# Fitting a minibinder to a Streptomyces Fic toxin

A binder at this site must cover nonpolar side chains on helices, satisfy the backbone of a short strand, and accommodate charged residues nearby. The target is the toxin component of a Fic family toxin-antitoxin system from Streptomyces, and the binder is a 67-residue minibinder.

Target sequence: MQLTIDRAWLLEIIEQRLQDRPDVVDWGATAAAVARHKDSVFDQVVYPEPHHRAAALLQSLLRIPALSHSNELFALSVAYGFLNMCGLTVSAKAEEVGDLVEATLAGTLDVRQIAEHFRNWTR

Starting design: SRSVVKRLAKQLYSYFLGEDDEEALEVLAREDFDFGAAINILVQGQREGKSRSEVAELLKAFVERNR

The predicted pose of the binder on its target:
Amino acid sequence: MQLTIDRAWLLEIIEQRLQDRPDVVDWGATAAAVARHKDSVFDQVVYPEPHHRAAALLQSLLRIPALSHSNELFALSVAYGFLNMCGLTVSAKAEEVGDLVEATLAGTLDVRQIAEHFRNWTR
Amino acid sequence: SRSVVKRLAKQLYSYFLGEDDEEALEVLAREDFDFGAAINILVQGQREGKSRSEVAELLKAFVERNR
């Protein structure tokens, strides 16, 4: 039933899972990520698959940094946590994750492309 | 990207709570280290309500299996 996440869940990750508890420097960035991944147009969900919703979260939090530091781990933790809530388990090597994050930051991957990587990494 | 991997490794290493275990940091920084599984440990701990120290122990155990 819960196929989306809310901002309280993001704040819990920041508070409990990120060492040195980074400051939130852009509260709008957290709100934007939450709104984007569950967006709908004319009563149709923009991102109907879990991998696409996770990709939207990742892309939003990487490209619009919310925190003073640790934004990469934050974005990955949010995306992986979402996939986990959907019953999916991620396995991906550091090189693959690094390449995905770098390409996303560079703006060379869209949500569909990110989601395909997540599909390859989940069971 | 090697620089992203190193940043993520340092972020994960912060869970060792200031312990001086450079071998663990080197394991975390390997290109073939399973970041997906490591991050999954963090996320599962959140879902299960585990404390920071409980999650740290799980992450340390995972790193030990990969030495």

However plausible they look, all structures and binding effects here are computed, not measured. Each round tests one or two swaps on the working design, the best binder so far.

## Round 1: L12V

For L12V, predicted binding is equivalent to the starting design's. Leucine and valine both touch target Leu73 from the binder's first helix, so the shorter side chain seems sufficient. With nothing gained, Leu12 stays.

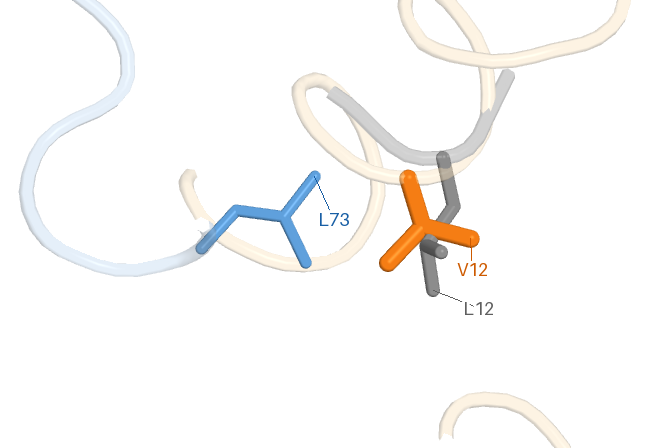
L12V beside target Leu73, with the old side chain gray, the new one orange and the target blue. Here and below, any dashes link polar atoms that lie close in one sampled model; some don't hold up in repeat predictions, and the text doesn't count them.

## Round 2: I39Y

I'd call I39Y a predicted loser for binding. In the binder's third helix, tyrosine meets the same target residues as isoleucine: Leu73, Leu76 and Tyr80. Its larger, polar-tipped ring may fit this nonpolar patch less comfortably. Ile39 stays.

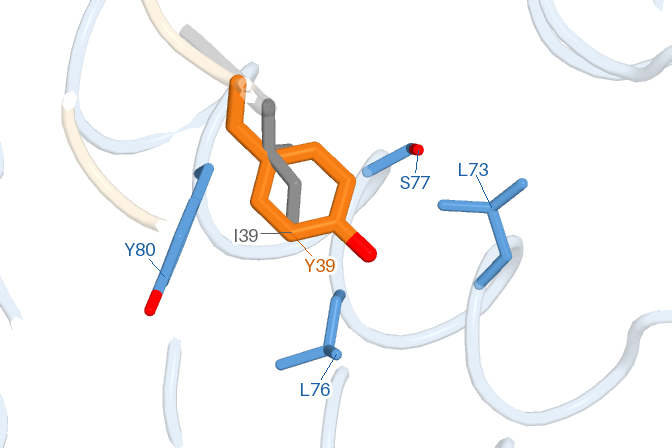
I39Y with target Leu73, Leu76, Ser77 and Tyr80.

## Round 3: N40Y

The computed effect of N40Y, judged against the working design, is neutral. This third-helix position trades a hydrogen bond to target Asn84 for packing against Asn84 and Thr89, apparently an even exchange. The swap is dropped.

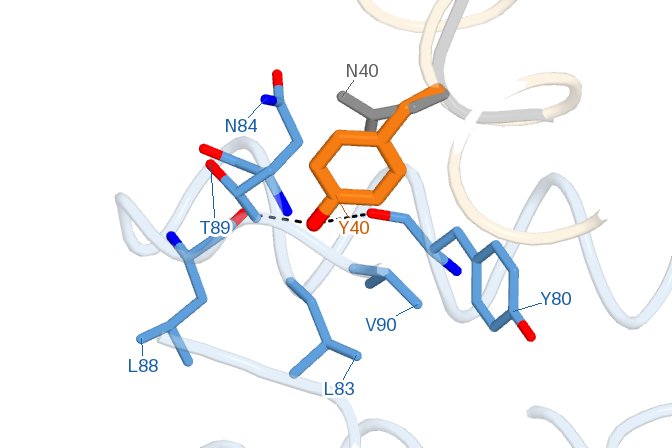
N40Y near target Asn84, Thr89 and Val90.

## Round 4: D34Y

If the binder takes on D34Y, its engagement is predicted to be impaired. Binder Asp34, in a loop, hydrogen-bonds to target Ser91 and the Ala92 backbone. Tyrosine instead leans on target Lys93, and binder Asn40 loses its bond to target Asn84. Asp34 stays.

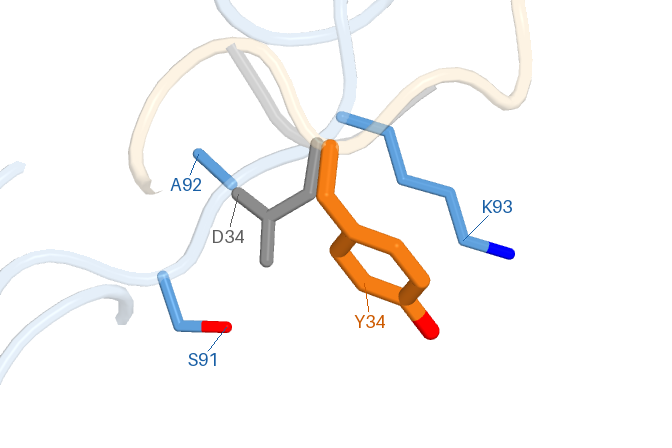
D34Y beside target Ser91, Ala92 and Lys93.

## Round 5: L8M

Given L8M, binding is expected to be essentially unaltered. Leu8, in the binder's first helix, rests against target Glu72, Leu73 and Leu76. Methionine reaches target Val97 instead, perhaps making up for the packing it abandons. Leu8 remains.

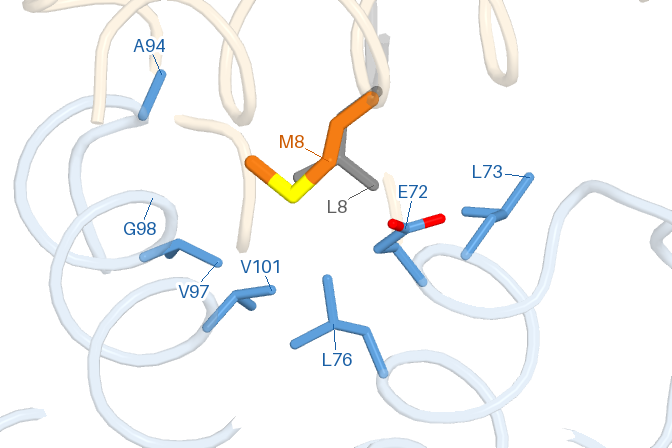
L8M among target Glu72, Leu73, Leu76 and Val97.

## Round 6: R7Y and I39W

If R7Y and I39W go ahead, the working design remains the better predicted binder by far. The pair removes binder Arg7's salt bridge to target Glu72 and puts a bulky ring where binder Ile39 packs. The variant cannot be placed reliably, so its contacts are unknown, and neither swap takes sole blame. Both are discarded.

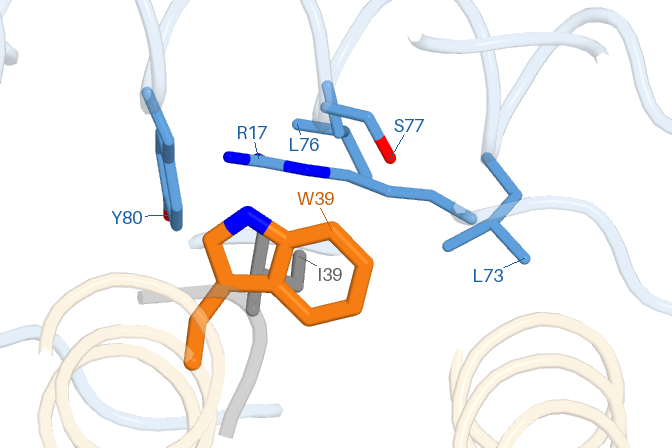
I39W with target Arg17, Leu73, Leu76, Ser77 and Tyr80.

## Round 7: S51D

For S51D, the prediction comes back level with the working design. Neither serine nor aspartate keeps a steady contact from this binder loop, which probably explains why the added charge matters little. Ser51 stays.

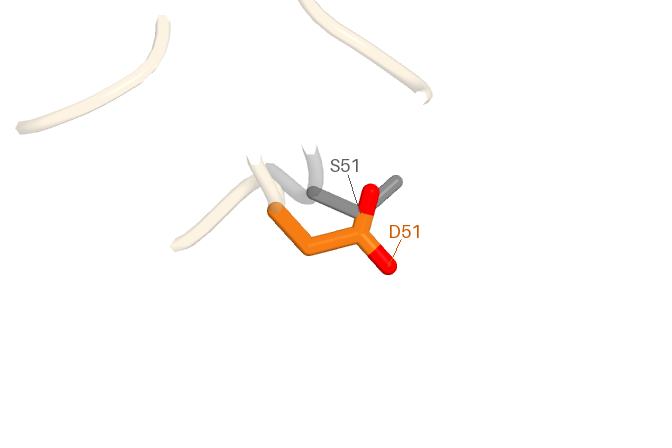
S51D, with no target residue close enough to draw.

## Round 8: E31P

I'd call E31P a predicted winner for binding. In its loop, binder Glu31 forms backbone hydrogen bonds with target Ala94 and Glu95, but sits near the latter's negative charge. Proline keeps those bonds and the packing on Glu95. It plausibly relieves repulsion and may also stiffen the loop. E31P joins the working design.

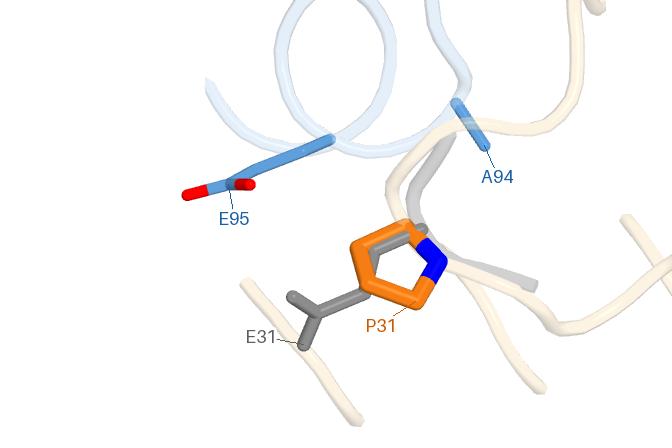
E31P beside target Ala94 and Glu95.

## Round 9: I39V

The modelled effect of I39V on binding is neutral. Valine, one carbon smaller, still touches target Tyr80 but no longer reaches Leu73 or Leu76. That lost packing has no evident cost in this design, though Ile39 is retained.

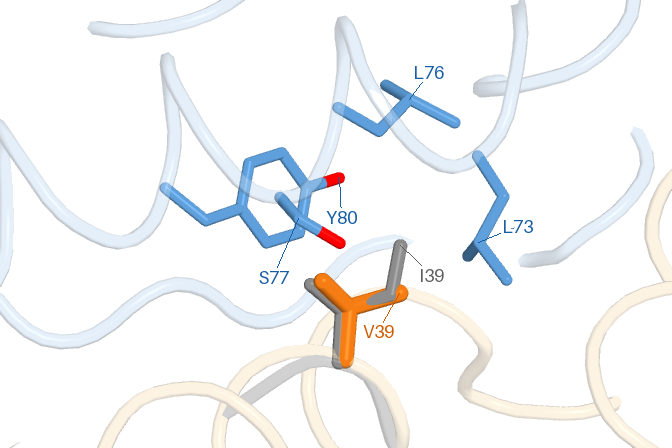
I39V with target Leu73, Leu76, Ser77 and Tyr80.

## Round 10: D34Q

With D34Q, the binder's engagement is predicted to be preserved. Glutamine only grazes target Ser91, Ala92 and Lys93, while binder Gly45 and Lys50 gain backbone bonds to target Arg17. Either those compensate, or aspartate's bonds are dispensable and tyrosine's problem in round 4 is its bulk. Asp34 stays.

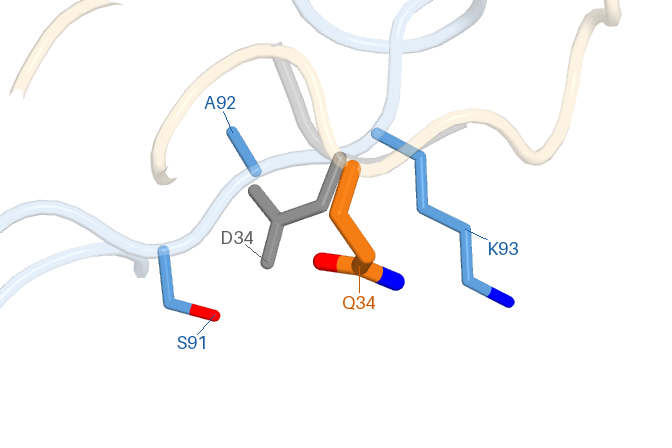
D34Q beside target Ser91, Ala92 and Lys93.

## Round 11: S1M

Given S1M, binding is expected to diminish. At the binder's N-terminus, Ser1 lies against target Gly98 and hydrogen-bonds to Asp99 and Glu102. Methionine merely brushes this acidic patch, suggesting that a small polar residue suits it better. Ser1 is kept.

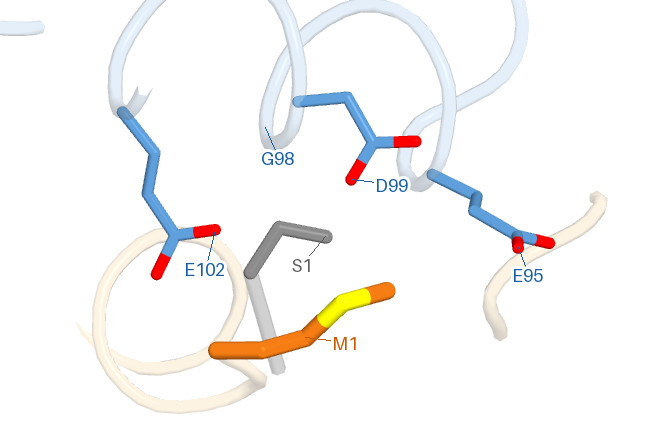
S1M near target Glu95, Gly98, Asp99 and Glu102.

## Round 12: Q11F

If Q11F goes ahead, the working design is still the better predicted binder. From the binder's first helix, Gln11 hydrogen-bonds to target Glu72 and the Leu73 backbone. Phenylalanine contacts target Leu18, Gln19 and Leu73 but cannot form those bonds, a likely reason for the decline. Gln11 stays.

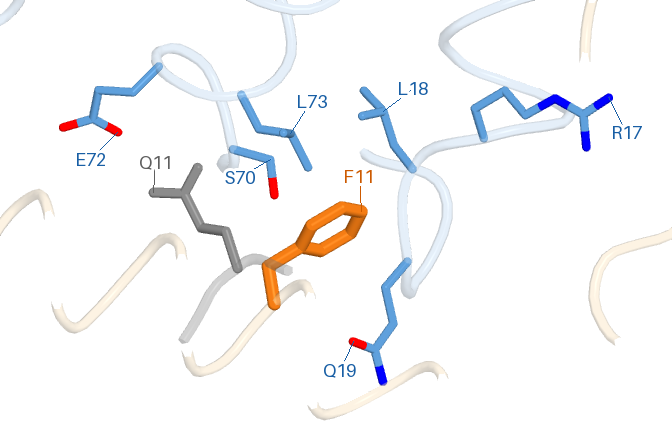
Q11F among target Leu18, Gln19, Glu72 and Leu73.

## Round 13: F33V and N40S

For F33V with N40S, predicted binding comes out better than the working design's. In the binder's loop, Val33 keeps the backbone bond to target Ala94. Binder Ser40 gives up asparagine's bonds to target Asn84 and Val90, while binder Leu42 gains contact with target Leu73. These contacts do not readily explain the gain, and this round cannot separate the swaps. Both carry forward.

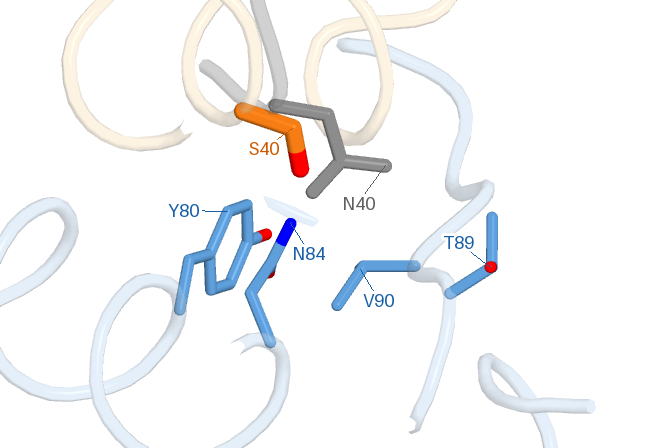
N40S with target Tyr80, Asn84, Thr89 and Val90.

## Round 14: I39V

This time I'd call I39V a predicted loser. Binder Ile39 now touches target Ser77 as well as Leu73, Leu76 and Tyr80, and valine retains only Tyr80. The swap tolerated in round 9 may cost more now that the neighboring asparagine's bonds are gone. Ile39 stays.

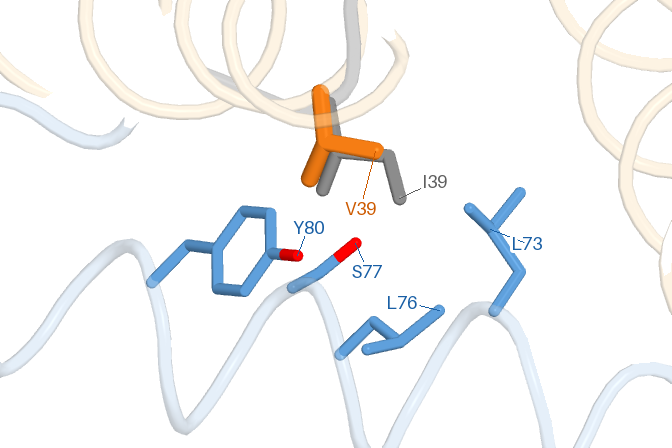
I39V facing target Leu73, Leu76, Ser77 and Tyr80.

## Round 15: G36N

The computed effect of G36N on binding is a large reduction. Gly36, in the binder's third helix, bonds backbone to backbone with target Ala92. Asparagine hydrogen-bonds to target Tyr80 and packs along the strand, but the backbone bond disappears. A side chain here probably obstructs close approach. Gly36 stays.

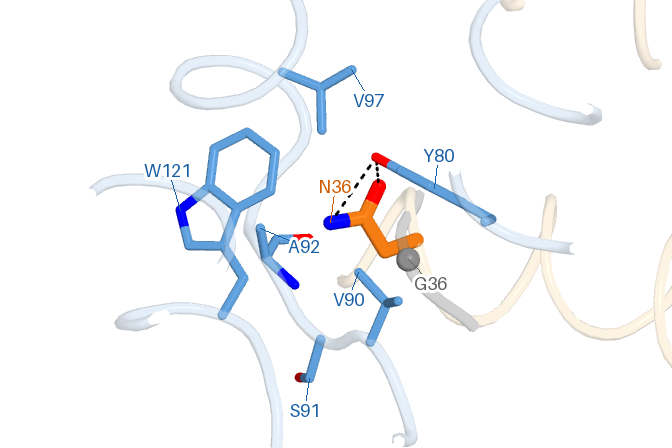
G36N among target Tyr80, Val90, Ser91 and Ala92.

## Round 16: Q46L

If the binder takes on Q46L, its engagement is predicted to be enhanced. Gln46, in the binder's third helix, touches target Trp9 and hydrogen-bonds to Glu12. Leucine forgoes that bond and nestles against target Trp9, Ile13, Gln16 and Arg17, probably burying more nonpolar surface. Q46L enters the working design.

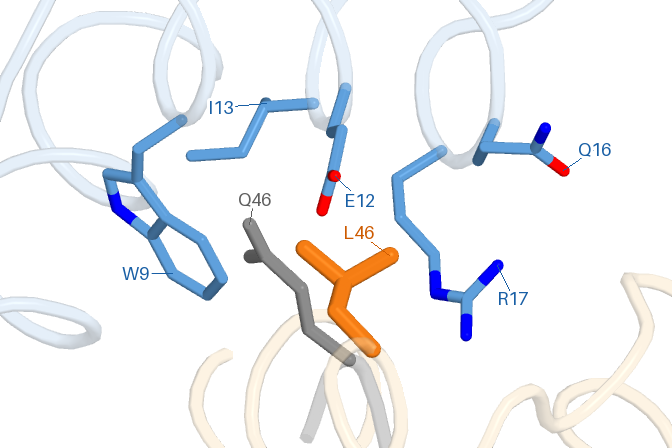
Q46L with target Trp9, Glu12, Ile13, Gln16 and Arg17.

## Round 17: I39W and R47W

Given I39W and R47W, binding is expected to be greatly diminished. Binder Trp39 keeps isoleucine's partners and adds a hydrogen bond to target Ser77. Further along that helix, Trp47 packs against target Trp9 and Met85, where arginine only skims Met85. Crowding may outweigh these gains, but neither swap is tested alone. Both are dropped.

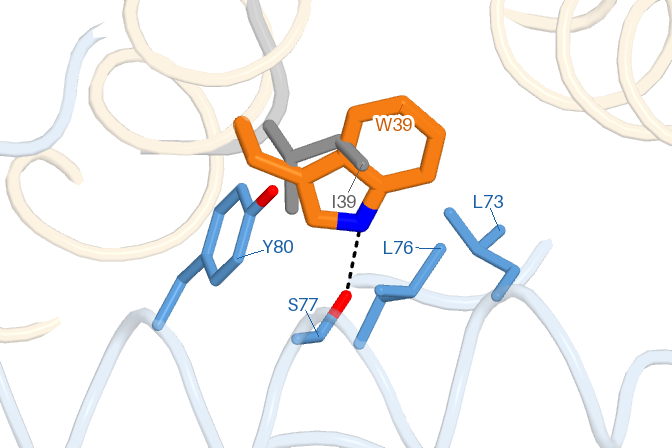
I39W against target Leu73, Leu76, Ser77 and Tyr80.

## Round 18: S40N

If S40N goes ahead, the working design remains the better predicted binder. Serine hardly contacts the target, whereas asparagine bonds to the backbone of target Val90. Meanwhile, binder Gln11 loses its bond to target Ser70. This reversal suggests that Ser40 contributes to round 13's gain, though the local contacts do not show why. Ser40 stays.

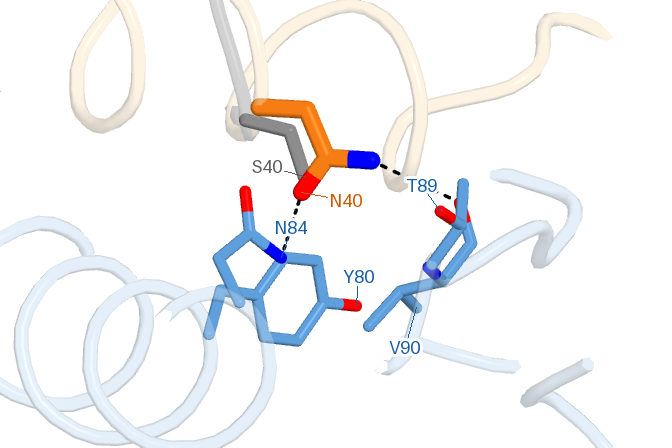
S40N near target Tyr80, Asn84, Thr89 and Val90.

## What this target wants

The best design carries E31P, F33V, N40S and Q46L. It is predicted to bind far better than the start, with a confidently modelled interface.

Final design: SRSVVKRLAKQLYSYFLGEDDEEALEVLARPDVDFGAAISILVQGLREGKSRSEVAELLKAFVERNR

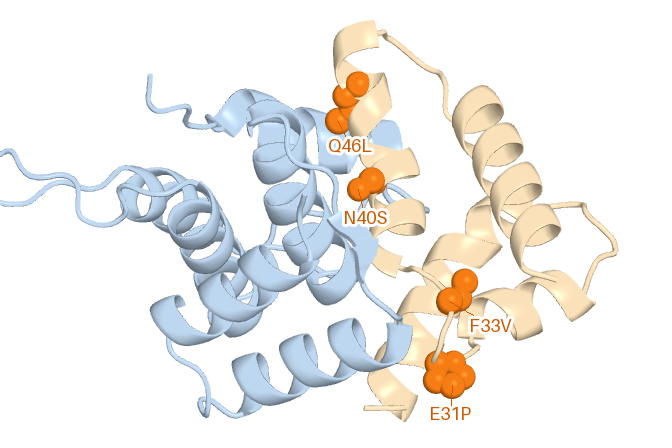
The final complex, with the target pale blue, the binder pale orange and side chains changed from the start as orange spheres.

The predictions favor close backbone pairing between binder positions 31, 33, 35 and 36 and target Ala92, Ala94 and Glu95, with glycine at 36 and proline rather than glutamate at 31. On the target's helices, they favor medium-sized aliphatic side chains: binder Ile39 against target Leu73, Leu76 and Tyr80, and binder Leu46 against target Trp9 and Ile13.

Around this core, they favor polar residues at binder positions 1 and 11, and serine over asparagine at 40. Binder Arg7 retains its salt bridge to target Glu72, although its worth is never tested separately. Binder positions 8, 12 and 51 tolerate the swaps tried.

The predictions argue against aromatic rings at binder positions 11, 34 and 39, and against shortening Ile39 once Val33 and Ser40 are in place. They also discourage trading the backbone bond at binder Gly36 for extra side-chain contacts.